# Antibody Fv variants against UPF0102 protein CRIB_1856

The target is the bacterial UPF0102 protein CRIB_1856: MNNIQKGRAGESIALRYLINNRANILETNYRINSGEIDIIAKINEELVFIEVKSRTSIKFGYPAEAVDYRKIRKIVNTAKYYILKNNLNNVPIRFDVIEIYLNDKKINHIVNAF

The starting Fv, with heavy (HC) and light (LC) chains each numbered sequentially: VH: QVQLVQSGAEVKKPGASVKVSCKASGYTFTSFIINWVRQAPGQGLEWMGEIDPKDGETYYDEKFQGRVTMTRDTSISTAYMELSRLRSDDTAVYYCARPGPYRTMSLAYWGQGTTVTVSS VL: DIQMTQSPSFLSASVGDRVTITCRASQSVFFILAWYQQKPEKAPKRLIYKASSLDSGVPSRFSGSGSGTEFTLTISSLQPEDFATYYCQQGAEFPLTFGQGTKLEIK

The predicted pose of the binder on its target:
Amino acid sequence: MNNIQKGRAGESIALRYLINNRANILETNYRINSGEIDIIAKINEELVFIEVKSRTSIKFGYPAEAVDYRKIRKIVNTAKYYILKNNLNNVPIRFDVIEIYLNDKKINHIVNAF
Amino acid sequence: QVQLVQSGAEVKKPGASVKVSCKASGYTFTSFIINWVRQAPGQGLEWMGEIDPKDGETYYDEKFQGRVTMTRDTSISTAYMELSRLRSDDTAVYYCARPGPYRTMSLAYWGQGTTVTVSS
Amino acid sequence: DIQMTQSPSFLSASVGDRVTITCRASQSVFFILAWYQQKPEKAPKRLIYKASSLDSGVPSRFSGSGSGTEFTLTISSLQPEDFATYYCQQGAEFPLTFGQGTKLEIK
């Protein structure tokens, strides 16, 4: 499975997980010229910006895996644009990561990841 | 154990350059951004920039653009910061630092610091 | 650039006191805020990341709170080894910026 196929599978799994846990999905694959956000949702009165990360297995992925700092900054900037565009300045906001382990069929939802 | 070990103290004249090294151990060097932060005597912390060791891509604070060059040698797990056209107000302790695991935007591991003194 | 302003700049307190240091950002940094302790001639040590998450090995008397533009670091019962300078730092955008520092002295 190539990286594009893993990404699509992971996003589908993450969406189902969020819906099953009563998230209100507002956007998927939200893009502006300078960045993108995989999922934007409302969860328990919070506006949640979600990055989905697909992996083959759990083995040594959590503590040692590097964070792509450039991608995080793009997500934060894209979130600022979305908030402004939709007049959402008074809503509580957080950034989550959902890790999908395709072979293990496991989901790791990291609340308030950054 | 994650460890960042920096090169020793330097004394330089105005107009010279300095190159500080930061040797990493205890983790996969190409997996984490290396940041450089300096601290002038009696002053606070000043972020200078960062380098991604995987591809060598850099981002510099605008204050240092044109004078700073950050590089790395992945074969020896070492990052470098070079500051040119030194002035007396570049006298500082220079730190390399690395974020913690897992999406932190802050600096969990620090080198011991390298004192650079610029005097005529 | 996001300006980080700490208060107070200098604080004198006794062992056992509750100490609060505040940090204000010029624009929202969400929860992307860290606190550092620095002792003389030592590198900074991260105490808290993501505004309120305690680093491994940091005593539970340290706590952080806040989001957006207003943040606090609290030491619930000051110990002699807590004499140091404390810095906040935002990571929400480049350049990374630090507060000017709070020097904590023990009476």

All structures and binding effects here are computed rather than measured.

## 1. LC K50Y

Could LC K50Y give the starting binder a tighter hold on the target?

Result: No, the predicted hold is far looser. LC Lys50, in CDR-L2, hydrogen-bonds to the backbone of target Asn112. The tyrosine variant cannot be placed reliably, so its contacts offer no explanation. Losing that bond may matter in this particular design. The starting design remains the incumbent, the best so far.

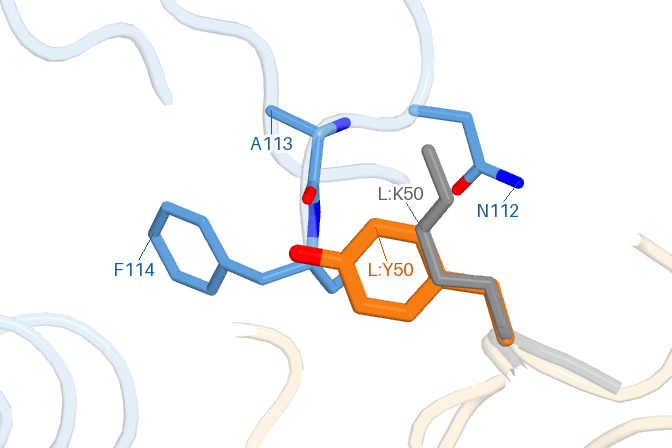
LC K50Y overlaid on the earlier pose, with the old side chain gray, the new one orange, and target Asn112, Ala113 and Phe114 blue. These views use one predicted model apiece and draw its polar contacts as dashes; a bond that most other predictions lack is treated as absent in the text.

## 2. LC F30S

Should I expect LC F30S to leave binding intact, or change it?

Result: Expect a large change for the worse. LC Phe30, in CDR-L1, lies against target Val76, Lys80, Ile83, Ile93 and Phe95, a mostly hydrophobic patch where helix meets strand. With serine, no dependable pose emerges. A small polar side chain probably cannot cover this surface as the ring does. The incumbent stays.

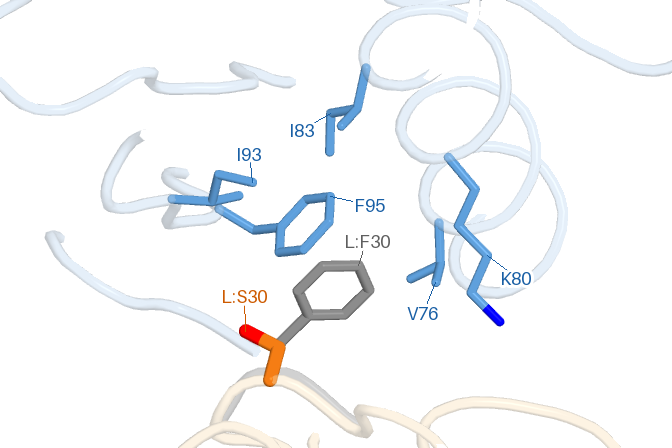
LC F30S overlaid on the earlier pose, with target Val76, Lys80, Ile83, Ile93 and Phe95.

## 3. HC T104Q

With HC T104Q, is binding tightened or loosened?

Result: Tightened, by the look of the prediction. In CDR-H3, HC Thr104 uses its backbone to hydrogen-bond to target Tyr69, whereas glutamine only grazes that residue. Elsewhere, the backbone of LC Gly91 gains a hydrogen bond to target Arg73. The benefit may therefore come from how the whole Fv settles. This variant becomes the incumbent.

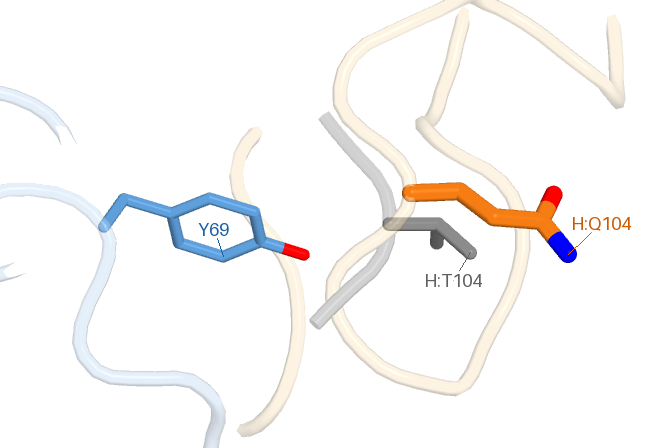
HC T104Q beside target Tyr69.

## 4. HC I33Y

Is binding worse or better with HC I33Y?

Result: Far worse, as computed. HC Ile33, in CDR-H1, rests on target Tyr69. Tyrosine keeps that contact and adds packing and a hydrogen bond with target Arg70, but the bond from LC Gly91 to target Arg73 disappears. Accommodating the hydroxyl-bearing ring may shift this design unfavorably despite the local gains. Isoleucine stays.

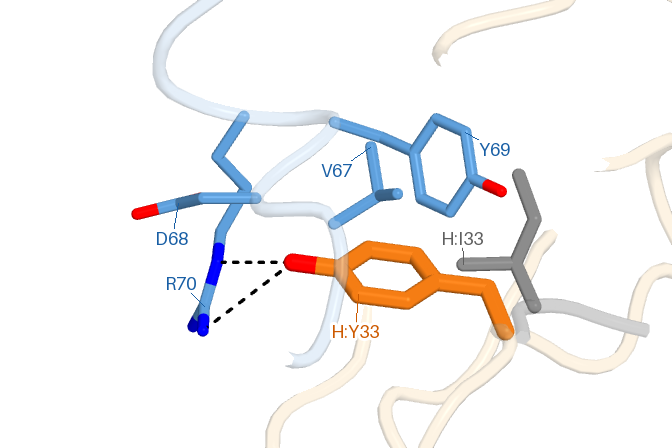
HC I33Y with target Val67, Asp68, Tyr69 and Arg70.

## 5. HC F32L

Could you help me understand how HC F32L affects recognition of the target?

Result: Predicted recognition suffers badly. HC Phe32, in CDR-H1, only brushes target Tyr69, yet the leucine variant has no trustworthy pose. Such a light contact does not explain the loss, though the ring may help support the loop's shape. The substitution is dropped.

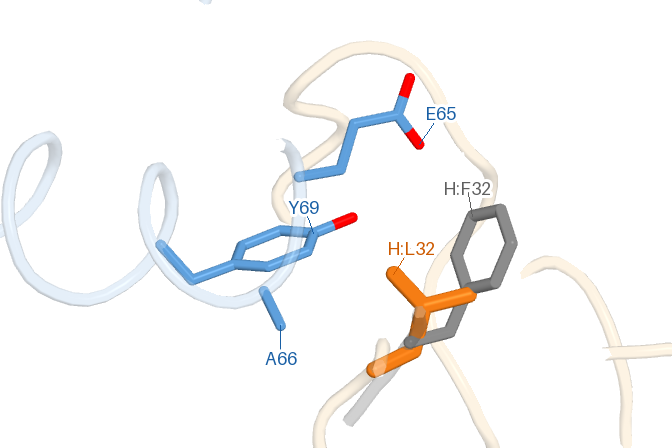
HC F32L near target Glu65, Ala66 and Tyr69.

## 6. HC R103Y

Could HC R103Y give the binder a tighter hold?

Result: Yes, a tighter hold is predicted. HC Arg103, in CDR-H3, packs against target Ile72, Val97 and Phe114 and forms a salt bridge with Glu99, but it sits close to the target's positive Lys53 and Arg55. Tyrosine hydrogen-bonds to Glu99 and nestles among target Val67, Ile72, Val97, Ile110 and Ala113. A neutral ring with a polar tip plausibly suits this hydrophobic pocket and its charged edge while removing the repulsion. The new incumbent carries HC R103Y + T104Q.

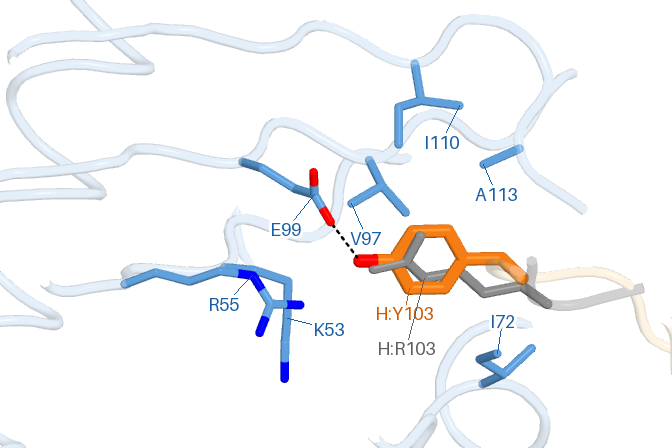
HC R103Y among target Lys53, Arg55, Ile72, Val97, Glu99, Ile110 and Ala113.

## 7. LC F31R + F94L

Should I expect LC F31R + F94L to preserve binding, or change it?

Result: Expect a change for the better. In CDR-L1, LC Phe31 skims target Ile93, Arg94 and Asn112, while arginine makes a hydrogen bond to Asn112. In CDR-L3, LC Leu94 leans on target Arg73 just as phenylalanine does. The new bond could help, as could the smaller leucine, but their effects cannot be separated. Both join the incumbent.

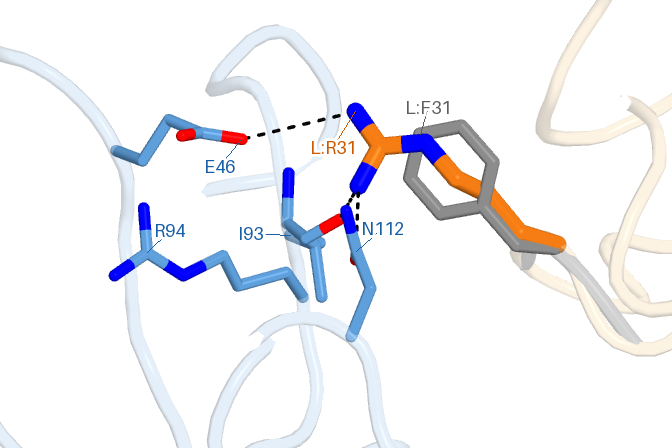
LC F31R with target Glu46, Ile93, Arg94 and Asn112.

## 8. HC Y102M

Does HC Y102M tighten or loosen binding?

Result: Seemingly neither, in the model. HC Tyr102, in CDR-H3, hardly reaches target Ala113, and methionine instead settles against target Ile110. The flexible side chain finds a hydrophobic partner without any clear benefit, suggesting that this position contributes little. The incumbent keeps tyrosine.

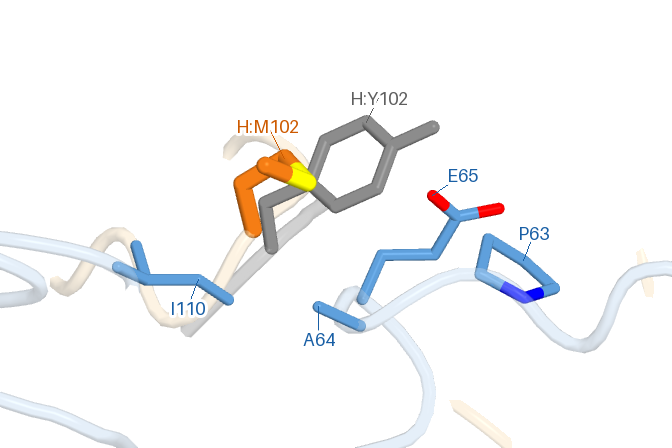
HC Y102M with target Pro63, Ala64, Glu65 and Ile110.

## 9. HC Y102F

Is binding worse or better with HC Y102F?

Result: Neither; predicted binding is about the same. Without its hydroxyl, the ring trades a glancing contact with target Ala113 for packing against target Tyr62 and Pro63. Tyrosine, methionine and phenylalanine find different partners yet fare alike, which suggests a permissive site. The incumbent stands.

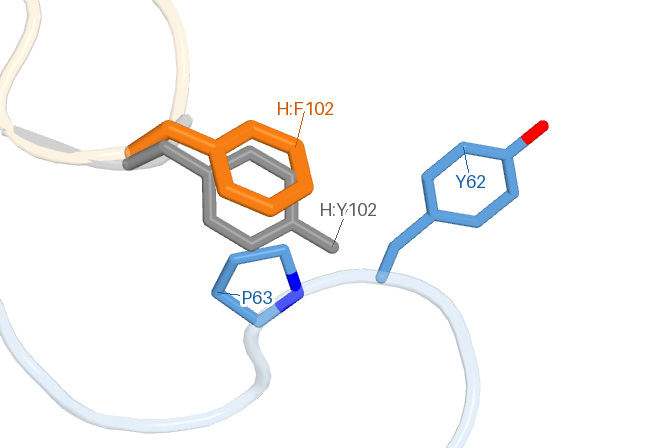
HC Y102F beside target Tyr62 and Pro63.

## 10. HC F32Y + Y103G

What does HC F32Y + Y103G do to recognition of the target?

Result: Modelled recognition suffers. HC Tyr32 packs against target Tyr69, where phenylalanine only skirts Ala64 and Tyr69. In the incumbent, HC Tyr103 hydrogen-bonds to target Arg55 and Glu99 and lies among Ile72, Val97, Ile110 and Ala113; glycine leaves only faint contacts. An emptied pocket and a more flexible loop are likely causes, although neither substitution is tested alone. Both are discarded.

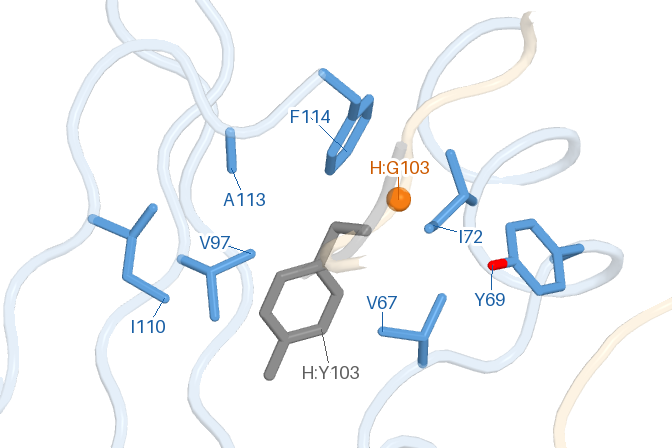
HC Y103G with target Val67, Tyr69, Ile72, Val97, Ile110, Ala113 and Phe114.

## 11. HC E57D + LC R31T

Could HC E57D + LC R31T tighten the binder's hold?

Result: No, the predicted hold stays similar. In CDR-H2, the shorter HC Asp57 keeps glutamate's salt bridge to target Arg70 but loses its packing there. LC Thr31 gives up arginine's hydrogen bond to target Asn112 and just brushes Asn112 and Phe114. New backbone hydrogen bonds, from HC Ser31 to target Val67 and from LC Ser28 to target Lys80, may compensate. Neither substitution is kept.

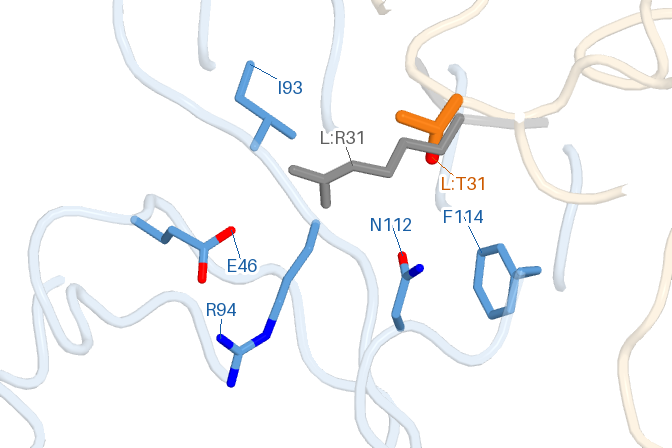
LC R31T with target Glu46, Ile93, Arg94, Asn112 and Phe114.

## 12. HC D55Q + Q104Y

Should I expect HC D55Q + Q104Y to leave binding intact, or alter it?

Result: Expect it to become much worse. In CDR-H2, the salt bridge from HC Asp55 to target Arg70 gives way to a marginal glutamine contact. HC Tyr104 presses against target Asp68, Tyr69 and Ile72, where Gln104 only grazes Tyr69. Meanwhile, HC Glu50 loses its salt bridge to target Arg73, and HC Tyr103 loses its packing with target Ile72 and Val97. The added ring may displace its neighbor, but this pair cannot apportion blame. The incumbent stays.

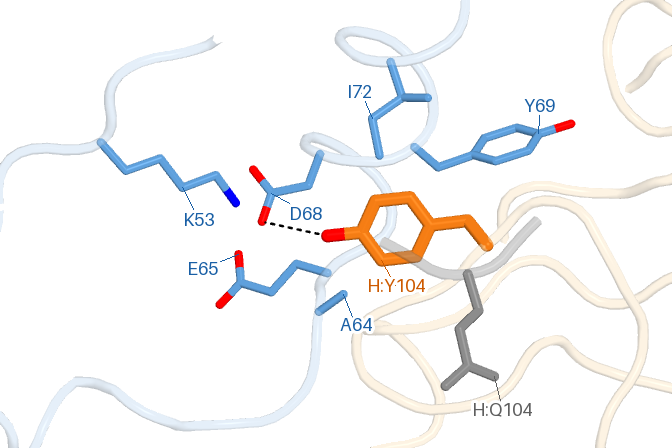
HC Q104Y, with the old binder overlaid on the new pose, near target Asp68, Tyr69 and Ile72.

## 13. HC S31M + LC S28D

With HC S31M + LC S28D, is binding tightened or loosened?

Result: Seemingly neither, as computed. In CDR-H1, HC Ser31 hydrogen-bonds to the backbone of target Ala64, whereas methionine lies along Ala64, Glu65 and Ala66. In CDR-L1, LC Asp28 hydrogen-bonds through its backbone to target Lys80, which serine scarcely meets. These exchanges may be minor or may cancel out. Neither is carried forward.

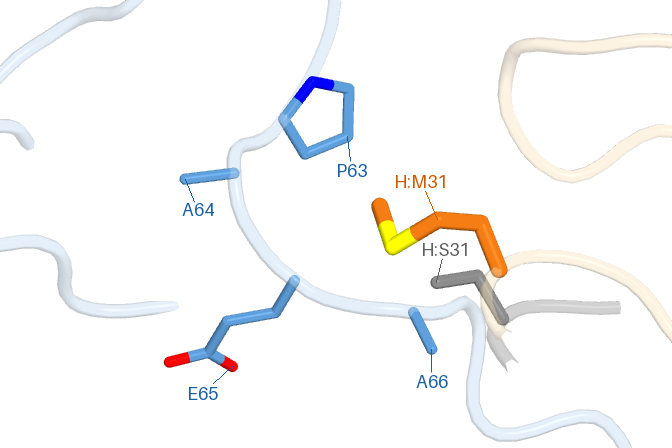
HC S31M alongside target Pro63, Ala64, Glu65 and Ala66.

## 14. HC I33F + LC K50Y

Is binding worse or better with HC I33F + LC K50Y?

Result: Neither; the prediction is essentially unchanged. HC Phe33 retains isoleucine's contact with target Tyr69 and extends to Arg70. LC Tyr50 packs against target Phe114, as lysine does, and replaces lysine's bond to the Asn112 backbone with its own hydrogen bond and packing at Asn112. HC Ser31 and Phe32 gain contacts with target Val67, while HC Glu57 loses packing with Arg70.

LC K50Y is very costly in variant 1, so its effect appears to depend on the surrounding design. The contrast with HC I33Y in variant 4 could reflect either the hydroxyl or the different background. The incumbent stands.

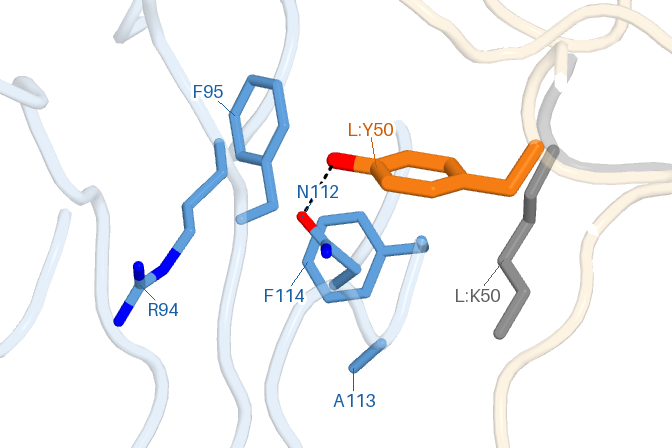
LC K50Y with target Arg94, Phe95, Asn112, Ala113 and Phe114.

## 15. HC Q104Y

Could you explain the effect of HC Q104Y alone on recognition?

Result: Recognition is predicted to suffer. Tyrosine turns glutamine's light touch on target Tyr69 into packing, and HC Glu50 gains contacts there too. However, HC Pro99 loses its packing with Tyr69, and HC Tyr103 again comes away from target Ile72 and Val97. This repeat of variant 12 supports the inference that a bulky ring at HC 104 unseats Tyr103. Glutamine stays.

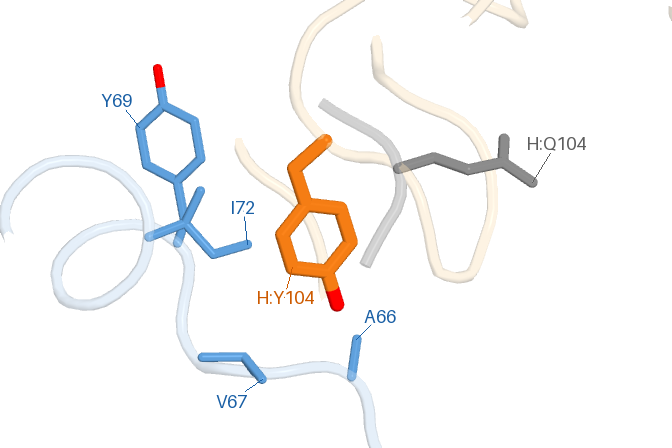
HC Q104Y with target Ala66, Val67, Tyr69 and Ile72.

## 16. HC D52R

Could HC D52R give the binder a firmer hold?

Result: No, the modelled hold stays similar. HC Asp52, in CDR-H2, forms a salt bridge with target Arg70. Arginine puts a like charge beside Arg70, and the bridge from HC Asp55 also disappears. The contacts do not explain this tolerance, though salt bridges exposed to water often contribute little. The incumbent keeps aspartate.

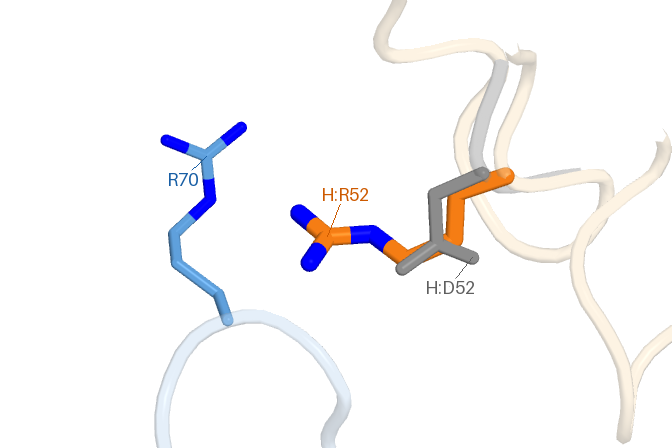
HC D52R beside target Arg70.

## 17. HC D55S + LC S28M

Should I expect HC D55S + LC S28M to leave binding intact, or change it?

Result: Expect it to stay roughly intact. HC Ser55 has no lasting target contact, so aspartate's salt bridge to target Arg70 is lost, along with that from HC Asp52. Where LC Ser28 grazes target Lys80, methionine adds packing and a backbone hydrogen bond. HC Ser31 gains a backbone bond to target Val67, and LC Phe30 reaches target Ala79. The gains may offset the losses, or the bridges may matter little. Neither substitution is kept.

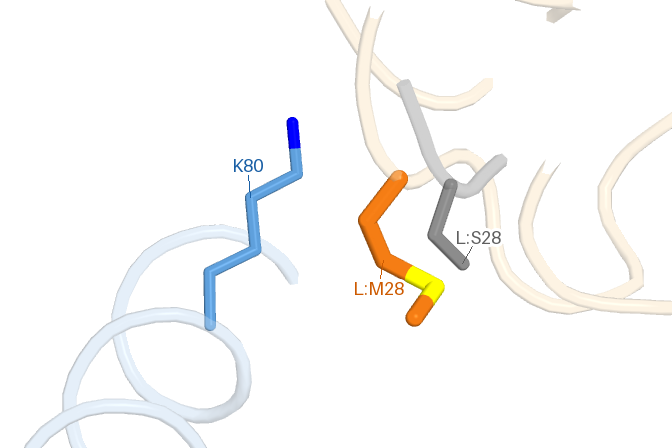
LC S28M beside target Lys80.

## What the target wants

The best design is variant 7, which carries HC R103Y + T104Q and LC F31R + F94L. It is predicted to bind far better than the start, with a confidently modelled interface.

Its sequence: VH: QVQLVQSGAEVKKPGASVKVSCKASGYTFTSFIINWVRQAPGQGLEWMGEIDPKDGETYYDEKFQGRVTMTRDTSISTAYMELSRLRSDDTAVYYCARPGPYYQMSLAYWGQGTTVTVSS VL: DIQMTQSPSFLSASVGDRVTITCRASQSVFRILAWYQQKPEKAPKRLIYKASSLDSGVPSRFSGSGSGTEFTLTISSLQPEDFATYYCQQGAELPLTFGQGTKLEIK

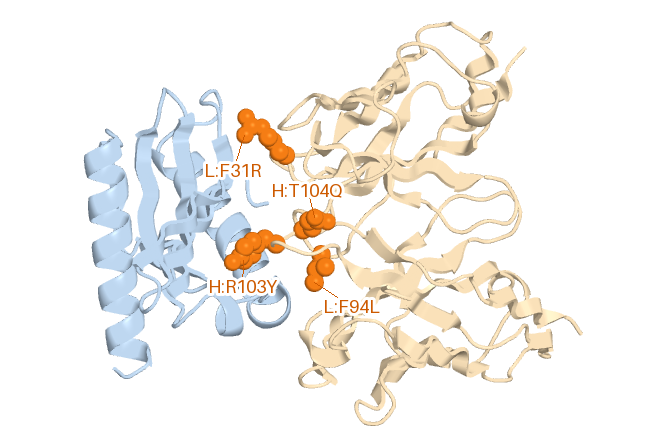
The final complex, with the target pale blue, the binder pale orange and side chains that differ from the start as orange spheres.

The predictions favor aromatic side chains at the target's hydrophobic sites. LC Phe30 covers the patch around target Val76, Ile83 and Phe95. HC Tyr103 fills the pocket by target Ile72 and Val97 while hydrogen-bonding to Arg55 and Glu99. Around target Tyr69, where HC Ile33, Pro99 and Met105 supply nonpolar packing, they favor glutamine at HC 104 and phenylalanine over leucine at HC 32. LC Arg31 and Leu94, facing target Asn112 and Arg73, are favored as a pair.

Acidic binder residues meet target Arg70, Arg73 and Lys80, although some bridges to Arg70 appear dispensable. HC 31, HC 102 and LC 28 look tolerant of the substitutions tried.

The predictions argue against serine at LC 30, arginine or probably glycine at HC 103, and tyrosine at HC 33 or HC 104. Lysine is the safer choice at LC 50, where tolerance of tyrosine depends on context. Above all, they favor keeping LC Phe30 and HC Tyr103 well seated over adding contacts nearby.